# Fitting a nanobody to a DUF2288 domain-containing protein

An arginine projects from a helix of the target, a DUF2288 domain-containing protein, offering a binder both a charged tip to pair with and a long stem to lie against. The binder in this ranked series of variants is a 123-residue nanobody. All structures are generated by computer, and the effects on binding are predicted from them rather than measured.

Target sequence: MTDQTSTLYAKLLGETAQISWQELQPYFARGALLQVSAALDLVEAAQALAEDDRTKVAAWLGSGDLAKVDEARAEDFLARDPQLWAVVVAPWVLIQERGARTSSN

Starting nanobody: EVQLVESGGGLVQAGGSLRLFCAASGFISDDNISSWLRQAPGKRREWVALIDSDGSATYADSVKDRFTISRDNAKNTVSLQMNSLKPEDTAIYFCARIDLGGVPTIIDANRYWGQGTQVTVSS

Folding the sequences together gives this model.
Amino acid sequence: MTDQTSTLYAKLLGETAQISWQELQPYFARGALLQVSAALDLVEAAQALAEDDRTKVAAWLGSGDLAKVDEARAEDFLARDPQLWAVVVAPWVLIQERGARTSSN
Amino acid sequence: EVQLVESGGGLVQAGGSLRLFCAASGFISDDNISSWLRQAPGKRREWVALIDSDGSATYADSVKDRFTISRDNAKNTVSLQMNSLKPEDTAIYFCARIDLGGVPTIIDANRYWGQGTQVTVSS
């Protein structure tokens, strides 16, 4: 188990994929979606959950950088259909909106 | 019904010290994670320090070696000793606590916030 942290990050990075909101809706219905703010590395968040890193997860829940996807956010995703990235850390699916334009300025 | 109340904020000169306290008005189990966050004007809230139920403390890089978080389970309090204060430390400081007692995951835990206490560091 000498390099498991580095190996785990690489594994989760390789499992990170683009996904549509339509594909995510069953996970939203089960309360399994966690959104990750643009300020965080999605894979780092996944790794912290996989390792039960209570310190990091508590800090992000407190700051709002990690949160369950709520109804308002789900409606926004449905309306905008933005590009989302996802990685699974059972029972959770972590998602992040990357490079999205929120306005057509 | 748990309510958190912060105290100990105020105006202090750069290089000075303050100690913040966070008291809870209701039951929080010993299996809790307690933290301090801060928000400067026009900025998003940022994490400052965290203490787990076993007493393990973690700090943001910007405050490491200057701030110390402590907990007292008997009094149900959390404190933050802030030394060598800089003008950049000026913010509203919030106490946050996550009660892990009786829940399967930290995601499902009850979370409590205080109203905040102002810390102003003058040069």
């Amino acid at each position: 188990m000498t390099d498991q942290t580095s190996t785990l990050y690489a594994k989760l990075l390789g499992e990170t994929a683009q996904i549509s909101w339509q594909e995510l809706q069953p996970y939203f219905a089960r309360g399994a979606l966690l959104q990750v703010s643009a300020a965080l590395d999605l894979v780092e968040a996944a790794q912290a959950l996989a390792e039960d890193d209570r310190t990091k997860v508590a800090a992000w829940l407190g700051s709002g950088d990690l949160a369950k996807v709520d109804e308002a956010r789900a409606e926004d995703f449905l309306a905008r259909d933005p590009q989302l990235w996802a990685v699974v850390v059972a029972p959770w699916v972590l998602i992040q909106e990357r490079g999205a334009r929120t306005s057509s300025n | 019904e748990v309510q958190l109340v912060e105290s100990g904020g105020g105006l202090v000169q750069a290089g000075g010290s303050l100690r913040l306290f966070c008291a809870a008005s209701g039951f929080i189990s010993d299996d809790n994670i307690s933290s301090w966050l801060r928000q400067a004007p026009g900025k998003r809230r940022e994490w400052v320090a965290l203490i787990d139920s076993d007493g393990s403390a973690t700090y943001a890089d910007s405050v490491k070696d200057r701030f110390t978080i402590s907990r007292d389970n008997a009094k149900n309090t959390v404190s933050l000793q802030m030394n060598s204060l800089k003008p950049e430390d000026t913010a509203i400081y919030f106490c946050a606590r996550i009660d892990l007692g009786g829940v399967p995951t930290i995601i499902d835990a009850n979370r409590y916030w205080g109203q905040g206490t102002q810390v102003t560091v003058s040069s």

Numbering runs sequentially along each chain and follows no antibody convention. The arginine is target Arg54, and it forms salt bridges with binder Asp31 and Asp52, in the binding loops CDR1 and CDR2. The binder's CDR3 covers a hydrophobic patch that includes target Leu61 and Trp92, while its framework meets target Ala59, Gly62, Ser63 and Asp65.

Each round makes one change to the parent, the best design so far. A change is carried forward only if it improves on that parent.

## Round 1: D52W

The D52W change is predicted to be detrimental. In the parent, Asp52 of CDR2 pairs with target Arg54, whereas the variant cannot be placed reliably on the target. Tryptophan removes the negative charge and adds a bulky ring, and either could account for the loss.

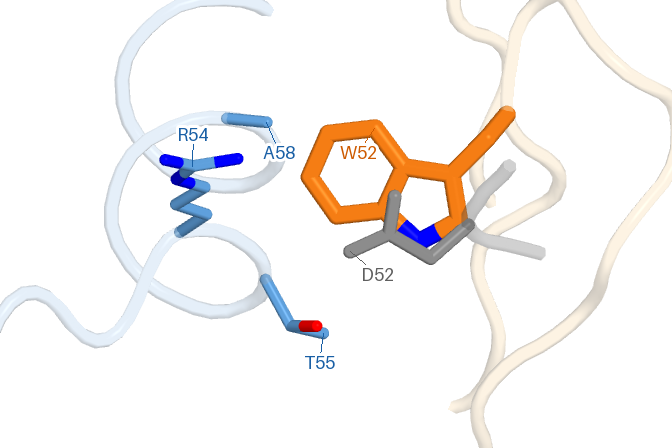
D52W beside target Arg54, Thr55 and Ala58, with the old side chain gray, the new one orange and target residues blue. Throughout, dashed lines are the polar contacts of just the one model drawn; only those that persist from model to model count as bonds in the text.

## Round 2: I33Y

The computed outcome of I33Y is a loss of binding. Ile33 of CDR1 rests against target Arg54 and Ala58, but with tyrosine no dependable arrangement of the complex emerges. A long aromatic side chain may fit this part of the helix less well than a compact aliphatic one.

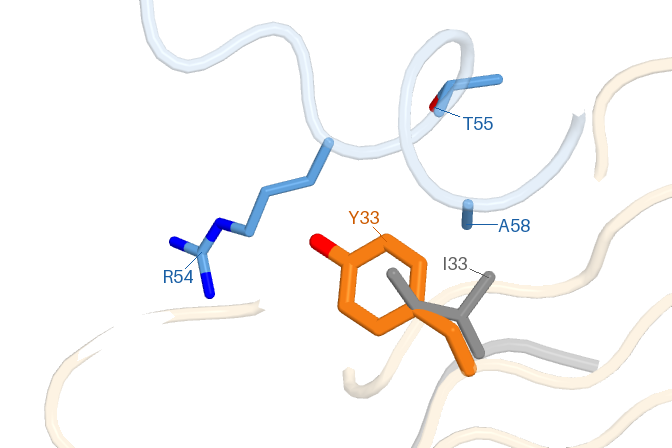
I33Y with target Arg54, Thr55 and Ala58.

## Round 3: S53Y

S53Y is predicted to be neutral for binding, so serine stays. Both side chains at this CDR2 position only graze target Arg54. There appears to be room for a ring here, but little for it to engage.

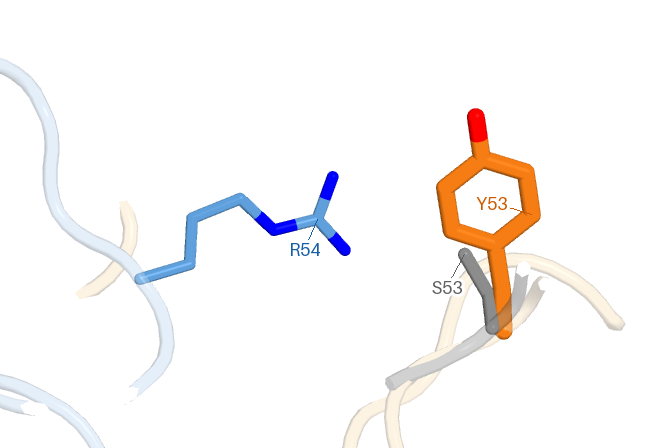
S53Y near target Arg54.

## Round 4: R111M

With R111M, the modelled complex seems far more tightly bound, and this variant becomes the parent. Arg111 of CDR3 hardly reaches target Leu61, whereas Met111 settles against it. Methionine is flexible and nonpolar, so it plausibly covers the leucine without the cost of drawing a charge out of water. The gain comes even though binder Leu37 loses contact with target Ser63, and binder Leu50 with target Ala58.

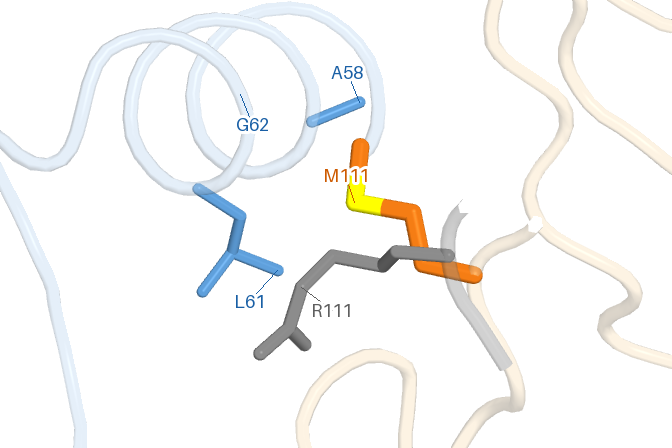
R111M with target Ala58, Leu61 and Gly62.

## Round 5: I33Y

Made on the new parent, the I33Y variant has a looser predicted grip on the target. This time Tyr33 can be placed, and it meets target Arg54 and Ala58 as isoleucine does. In the binder's framework, Leu37 regains target Ser63, and Trp113 replaces Arg45 as the hydrogen-bond partner of the target's Gly62 backbone. These exchanges do not clearly explain the loss, but the same result in two backgrounds suggests that tyrosine itself fits less well.

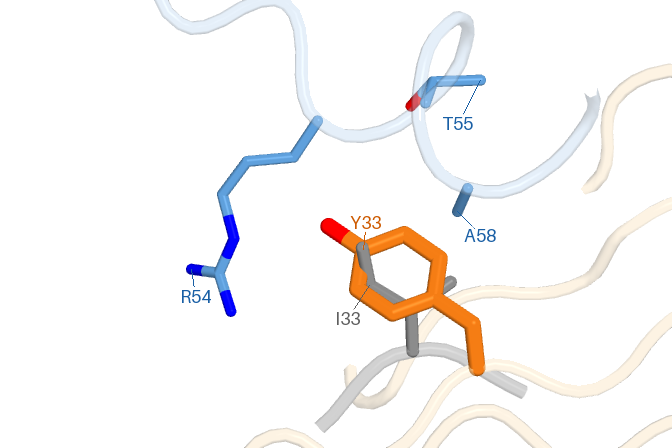
I33Y alongside target Arg54, Thr55 and Ala58.

## Round 6: I106V

If I106V is made, the parent is expected to remain the better binder. Ile106 of CDR3 lies across target Arg54, Val57, Ala58 and Leu61. Valine, one carbon smaller, keeps all but Leu61. Binder Ile107 picks up target Val57, while binder Thr58 loses target Thr55. Even a conservative change can be costly, here probably because the shorter side chain leaves hydrophobic surface less well covered.

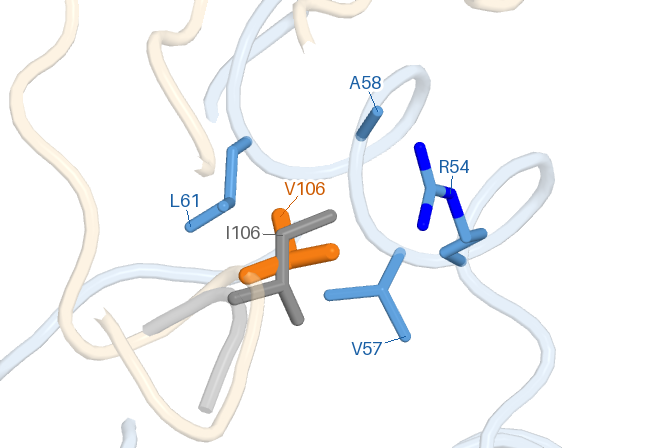
I106V with target Arg54, Val57, Ala58 and Leu61.

## Round 7: L100E

The computed verdict on L100E is that it is detrimental. Leu100 of CDR3 only brushes target Arg54, and glutamate forms a salt bridge with it. However, binder Asp31 loses its own bridge to that arginine, which suggests that the acids compete for one partner.

The binder also gives up the hydrogen bond from Arg45 to target Gly62 and the contact of Ile107 with target Leu61, although its Leu37 and Leu50 regain target Ser63 and Ala58, respectively. A new salt bridge has to be weighed against whatever it displaces.

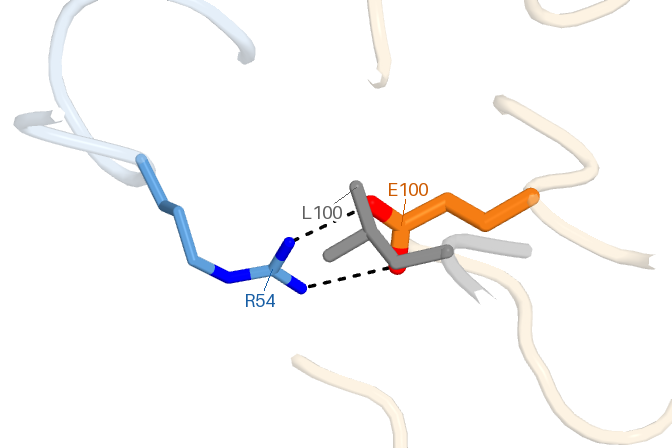
L100E near target Arg54.

## Round 8: L50W

L50W is predicted to be strongly unfavorable for binding. Leu50 of CDR2 sits against target Thr55, and the tryptophan variant yields no trustworthy model of the complex. The large, rigid indole may not fit between the body of the nanobody and the target helix.

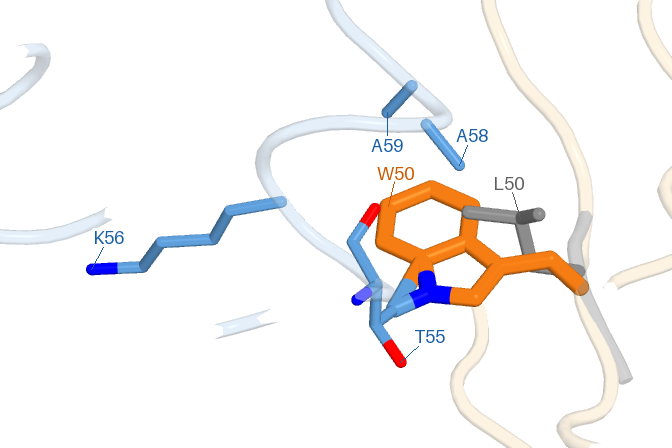
L50W with target Thr55, Lys56, Ala58 and Ala59.

## Round 9: T105I

With T105I, the modelled complex seems much more loosely bound. Threonine and isoleucine at this CDR3 position both make only glancing contact with target Trp92, so the contacts do not explain the result. Replacing a hydroxyl with a larger nonpolar group might disturb the loop that presents binder Ile106 and Ile107.

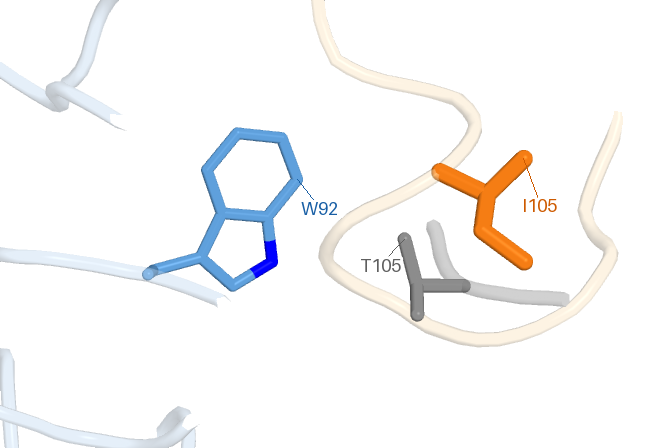
T105I near target Trp92.

## Round 10: I98D

The I98D variant's predicted grip is far looser than the parent's. Ile98 of CDR3 covers target Ala58, and with aspartate the binding geometry becomes uncertain. An alanine methyl offers neither a countercharge nor a hydrogen bond, so a carboxylate placed against it would probably shed water without compensation.

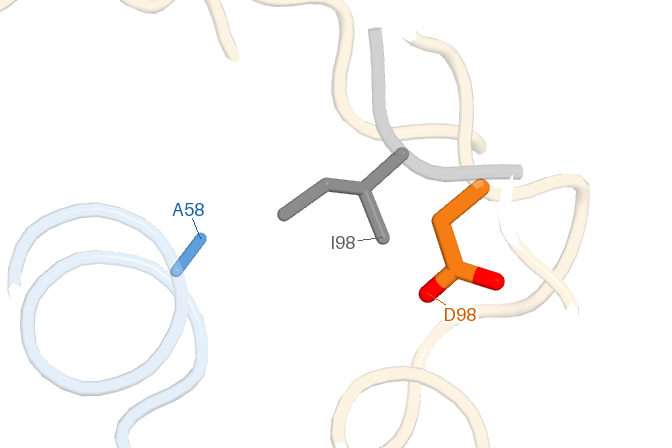
I98D beside target Ala58.

## Round 11: L50F

Should L50F go ahead, the parent is expected to be much the better binder. Phenylalanine contacts target Thr55 just as leucine does, so no missing partner accounts for the drop. Taken with the tryptophan result, this suggests that a flat ring is poorly shaped for the space that this CDR2 leucine fills.

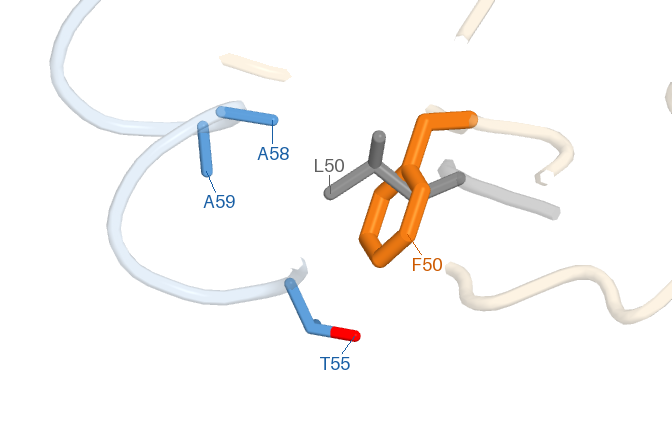
L50F with target Thr55, Ala58 and Ala59.

## Round 12: I107W

I107W is computed to be detrimental. Ile107 of CDR3 nestles among target Leu34, Leu49, Leu61, Lys68 and Trp92. Tryptophan reaches target Val57 and Leu66 but lets go of Leu49 and Lys68. Elsewhere, binder Leu50 gains target Ala58 and binder Thr58 loses target Thr55. The ring appears to sit differently in this largely hydrophobic patch, where extra bulk need not mean a closer fit.

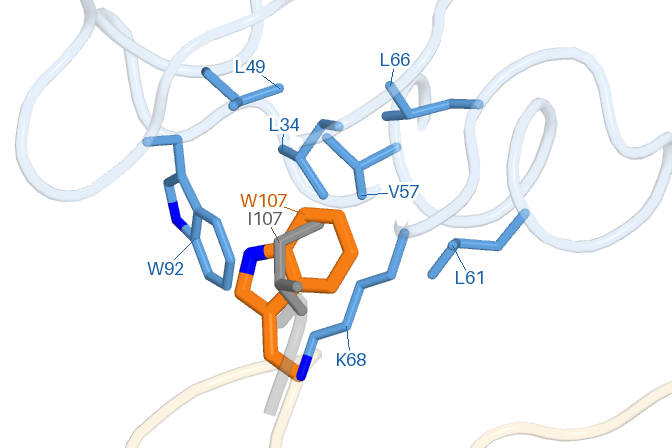
I107W among target Leu34, Leu49, Val57, Leu61, Leu66, Lys68 and Trp92.

## Round 13: D52G

The predicted outcome of D52G is a loss of binding. Glycine gives up the CDR2 salt bridge to target Arg54 and makes no lasting contact of its own, while binder Ile33 also slips off the arginine. Since both a very large and a very small replacement fall short, the missing carboxylate is the likeliest common cause.

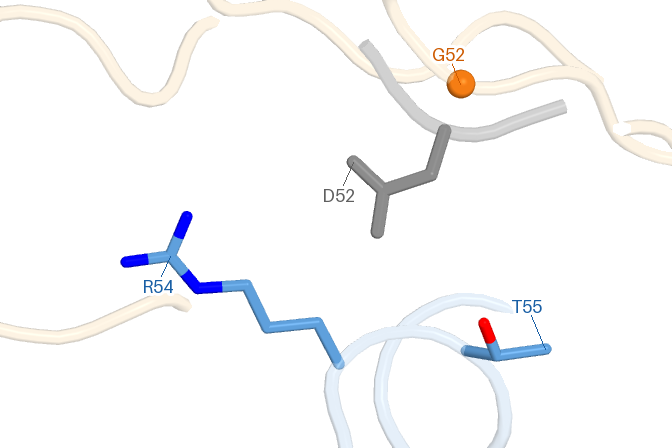
D52G with target Arg54 and Thr55.

## Round 14: L50Y

L50Y is strongly unfavorable for binding in the prediction. The CDR2 side chain trades target Thr55 for Ala59, and binder Arg45 loses its hydrogen bond to the backbone of target Gly62. Tryptophan, phenylalanine and tyrosine differ in polarity yet all fare badly, which points to aromatic bulk as the shared problem.

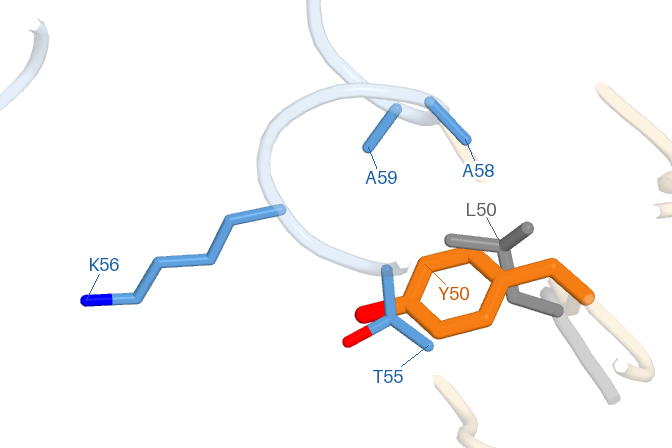
L50Y with target Thr55, Lys56, Ala58 and Ala59.

## Round 15: I33N

With I33N, the computed complex seems far more loosely bound. The parent's Ile33 lies on target Arg54 and Ala58, whereas the variant has no well-defined position on the target. Asparagine is not bulkier than isoleucine, so its polarity is a more plausible cause than crowding.

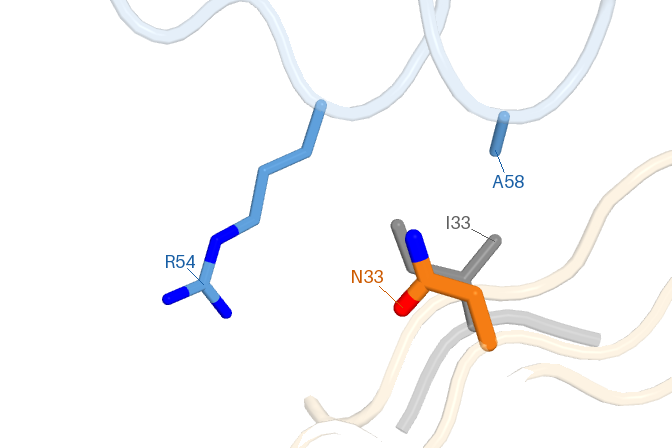
I33N beside target Arg54 and Ala58.

## Round 16: I33Q

The I33Q variant's hold on the target is predicted to be much weaker than the parent's. Again the complex is too uncertain to show what replaces the contacts with target Arg54 and Ala58. A longer amide does not help, which suggests that the arginine's stem and the alanine's methyl need a nonpolar partner in CDR1. Tyrosine's milder penalty fits that reading.

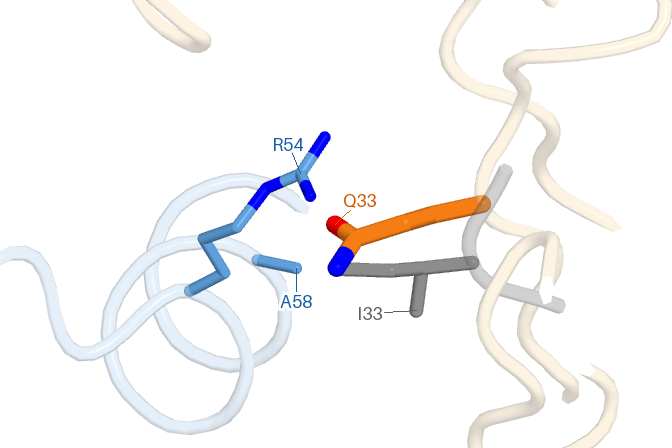
I33Q beside target Arg54 and Ala58.

## Round 17: T105S

If T105S goes ahead, the parent is expected to be outperformed, so the change joins R111M in a new parent. Serine, like threonine, only skims target Trp92, leaving the gain unexplained by contacts. Serine ranks above threonine and isoleucine far below it, so this CDR3 position may prefer a small, unbranched, polar residue that lets the loop settle.

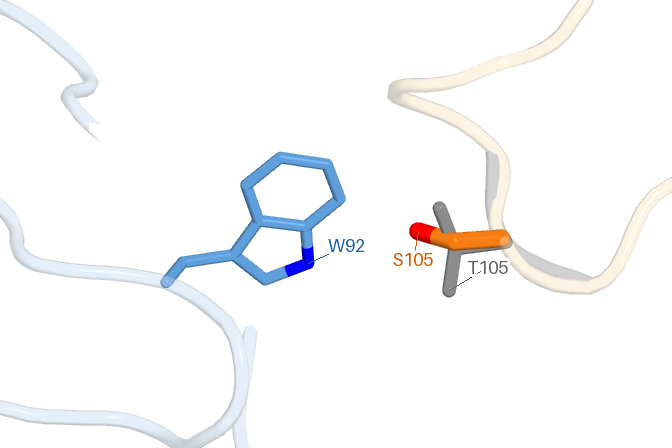
T105S near target Trp92.

## Round 18: N32D

N32D is predicted to be inconsequential and is not kept. Asn32 of CDR1 has no consistent contact with the target, and aspartate comes only marginally within reach of target Arg54. Binder Leu50 also gains contact with target Ala59. An acid that is merely near the arginine, without forming a salt bridge, seems to add little.

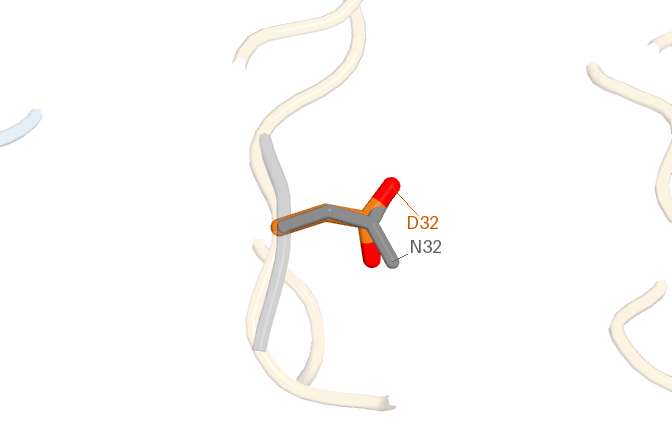
N32D, with no target residue close enough to be drawn.

## The resulting design: T105S + R111M

The best design of the series carries T105S + R111M and is predicted to bind far better than the starting nanobody. Each change has its own round, with a large computed gain for R111M and a further gain for T105S. Confidence in the modelled interface is moderate.

Final nanobody: EVQLVESGGGLVQAGGSLRLFCAASGFISDDNISSWLRQAPGKRREWVALIDSDGSATYADSVKDRFTISRDNAKNTVSLQMNSLKPEDTAIYFCARIDLGGVPSIIDANMYWGQGTQVTVSS

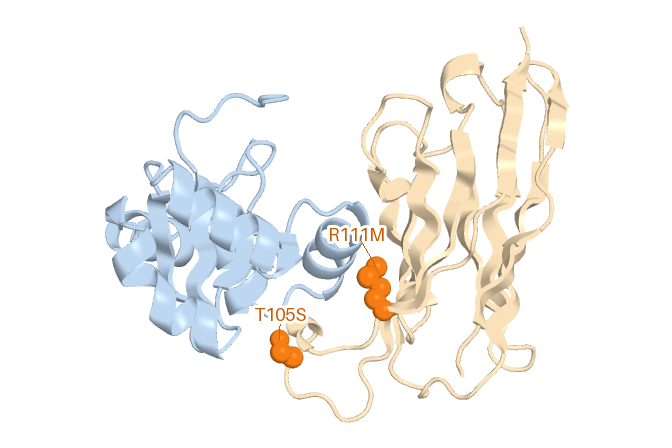
The whole final complex, with the target pale blue, the binder pale orange and the side chains that differ from the start as orange spheres.

## What this target wants from a binder

Around target Arg54, the predictions favor acids for the charged tip and aliphatic side chains alongside it. Binder Asp31 and Asp52 supply the salt bridges, Ile33 lies against both the arginine and target Ala58, and binder Ile98 also covers that alanine. Next to target Thr55, binder Leu50 is preferred over every aromatic residue tried.

Around target Leu61, they favor nonpolar side chains of matching shape: Ile106, Ile107 and Met111 in CDR3, with a small serine at binder position 105. Binder Asp108 pairs with target Lys68 and rests on target Trp92. In the framework, Arg44 pairs with target Asp65, Trp47 meets target Ala59, and Leu37, Arg45 and Trp113 gather around target Gly62. Asp108 and these framework positions are not varied, so their preferences remain untested.

The predictions argue against removing the acid at binder position 52 or adding a rival one at 100. They also disfavor amides at 33, an acid at 98, isoleucine at 105, valine at 106, arginine at 111, and the aromatic rings tried at 33, 50 and 107. Overall, they favor well-fitted aliphatic side chains on the target's nonpolar surface, with charges placed where an opposite charge is free to meet them.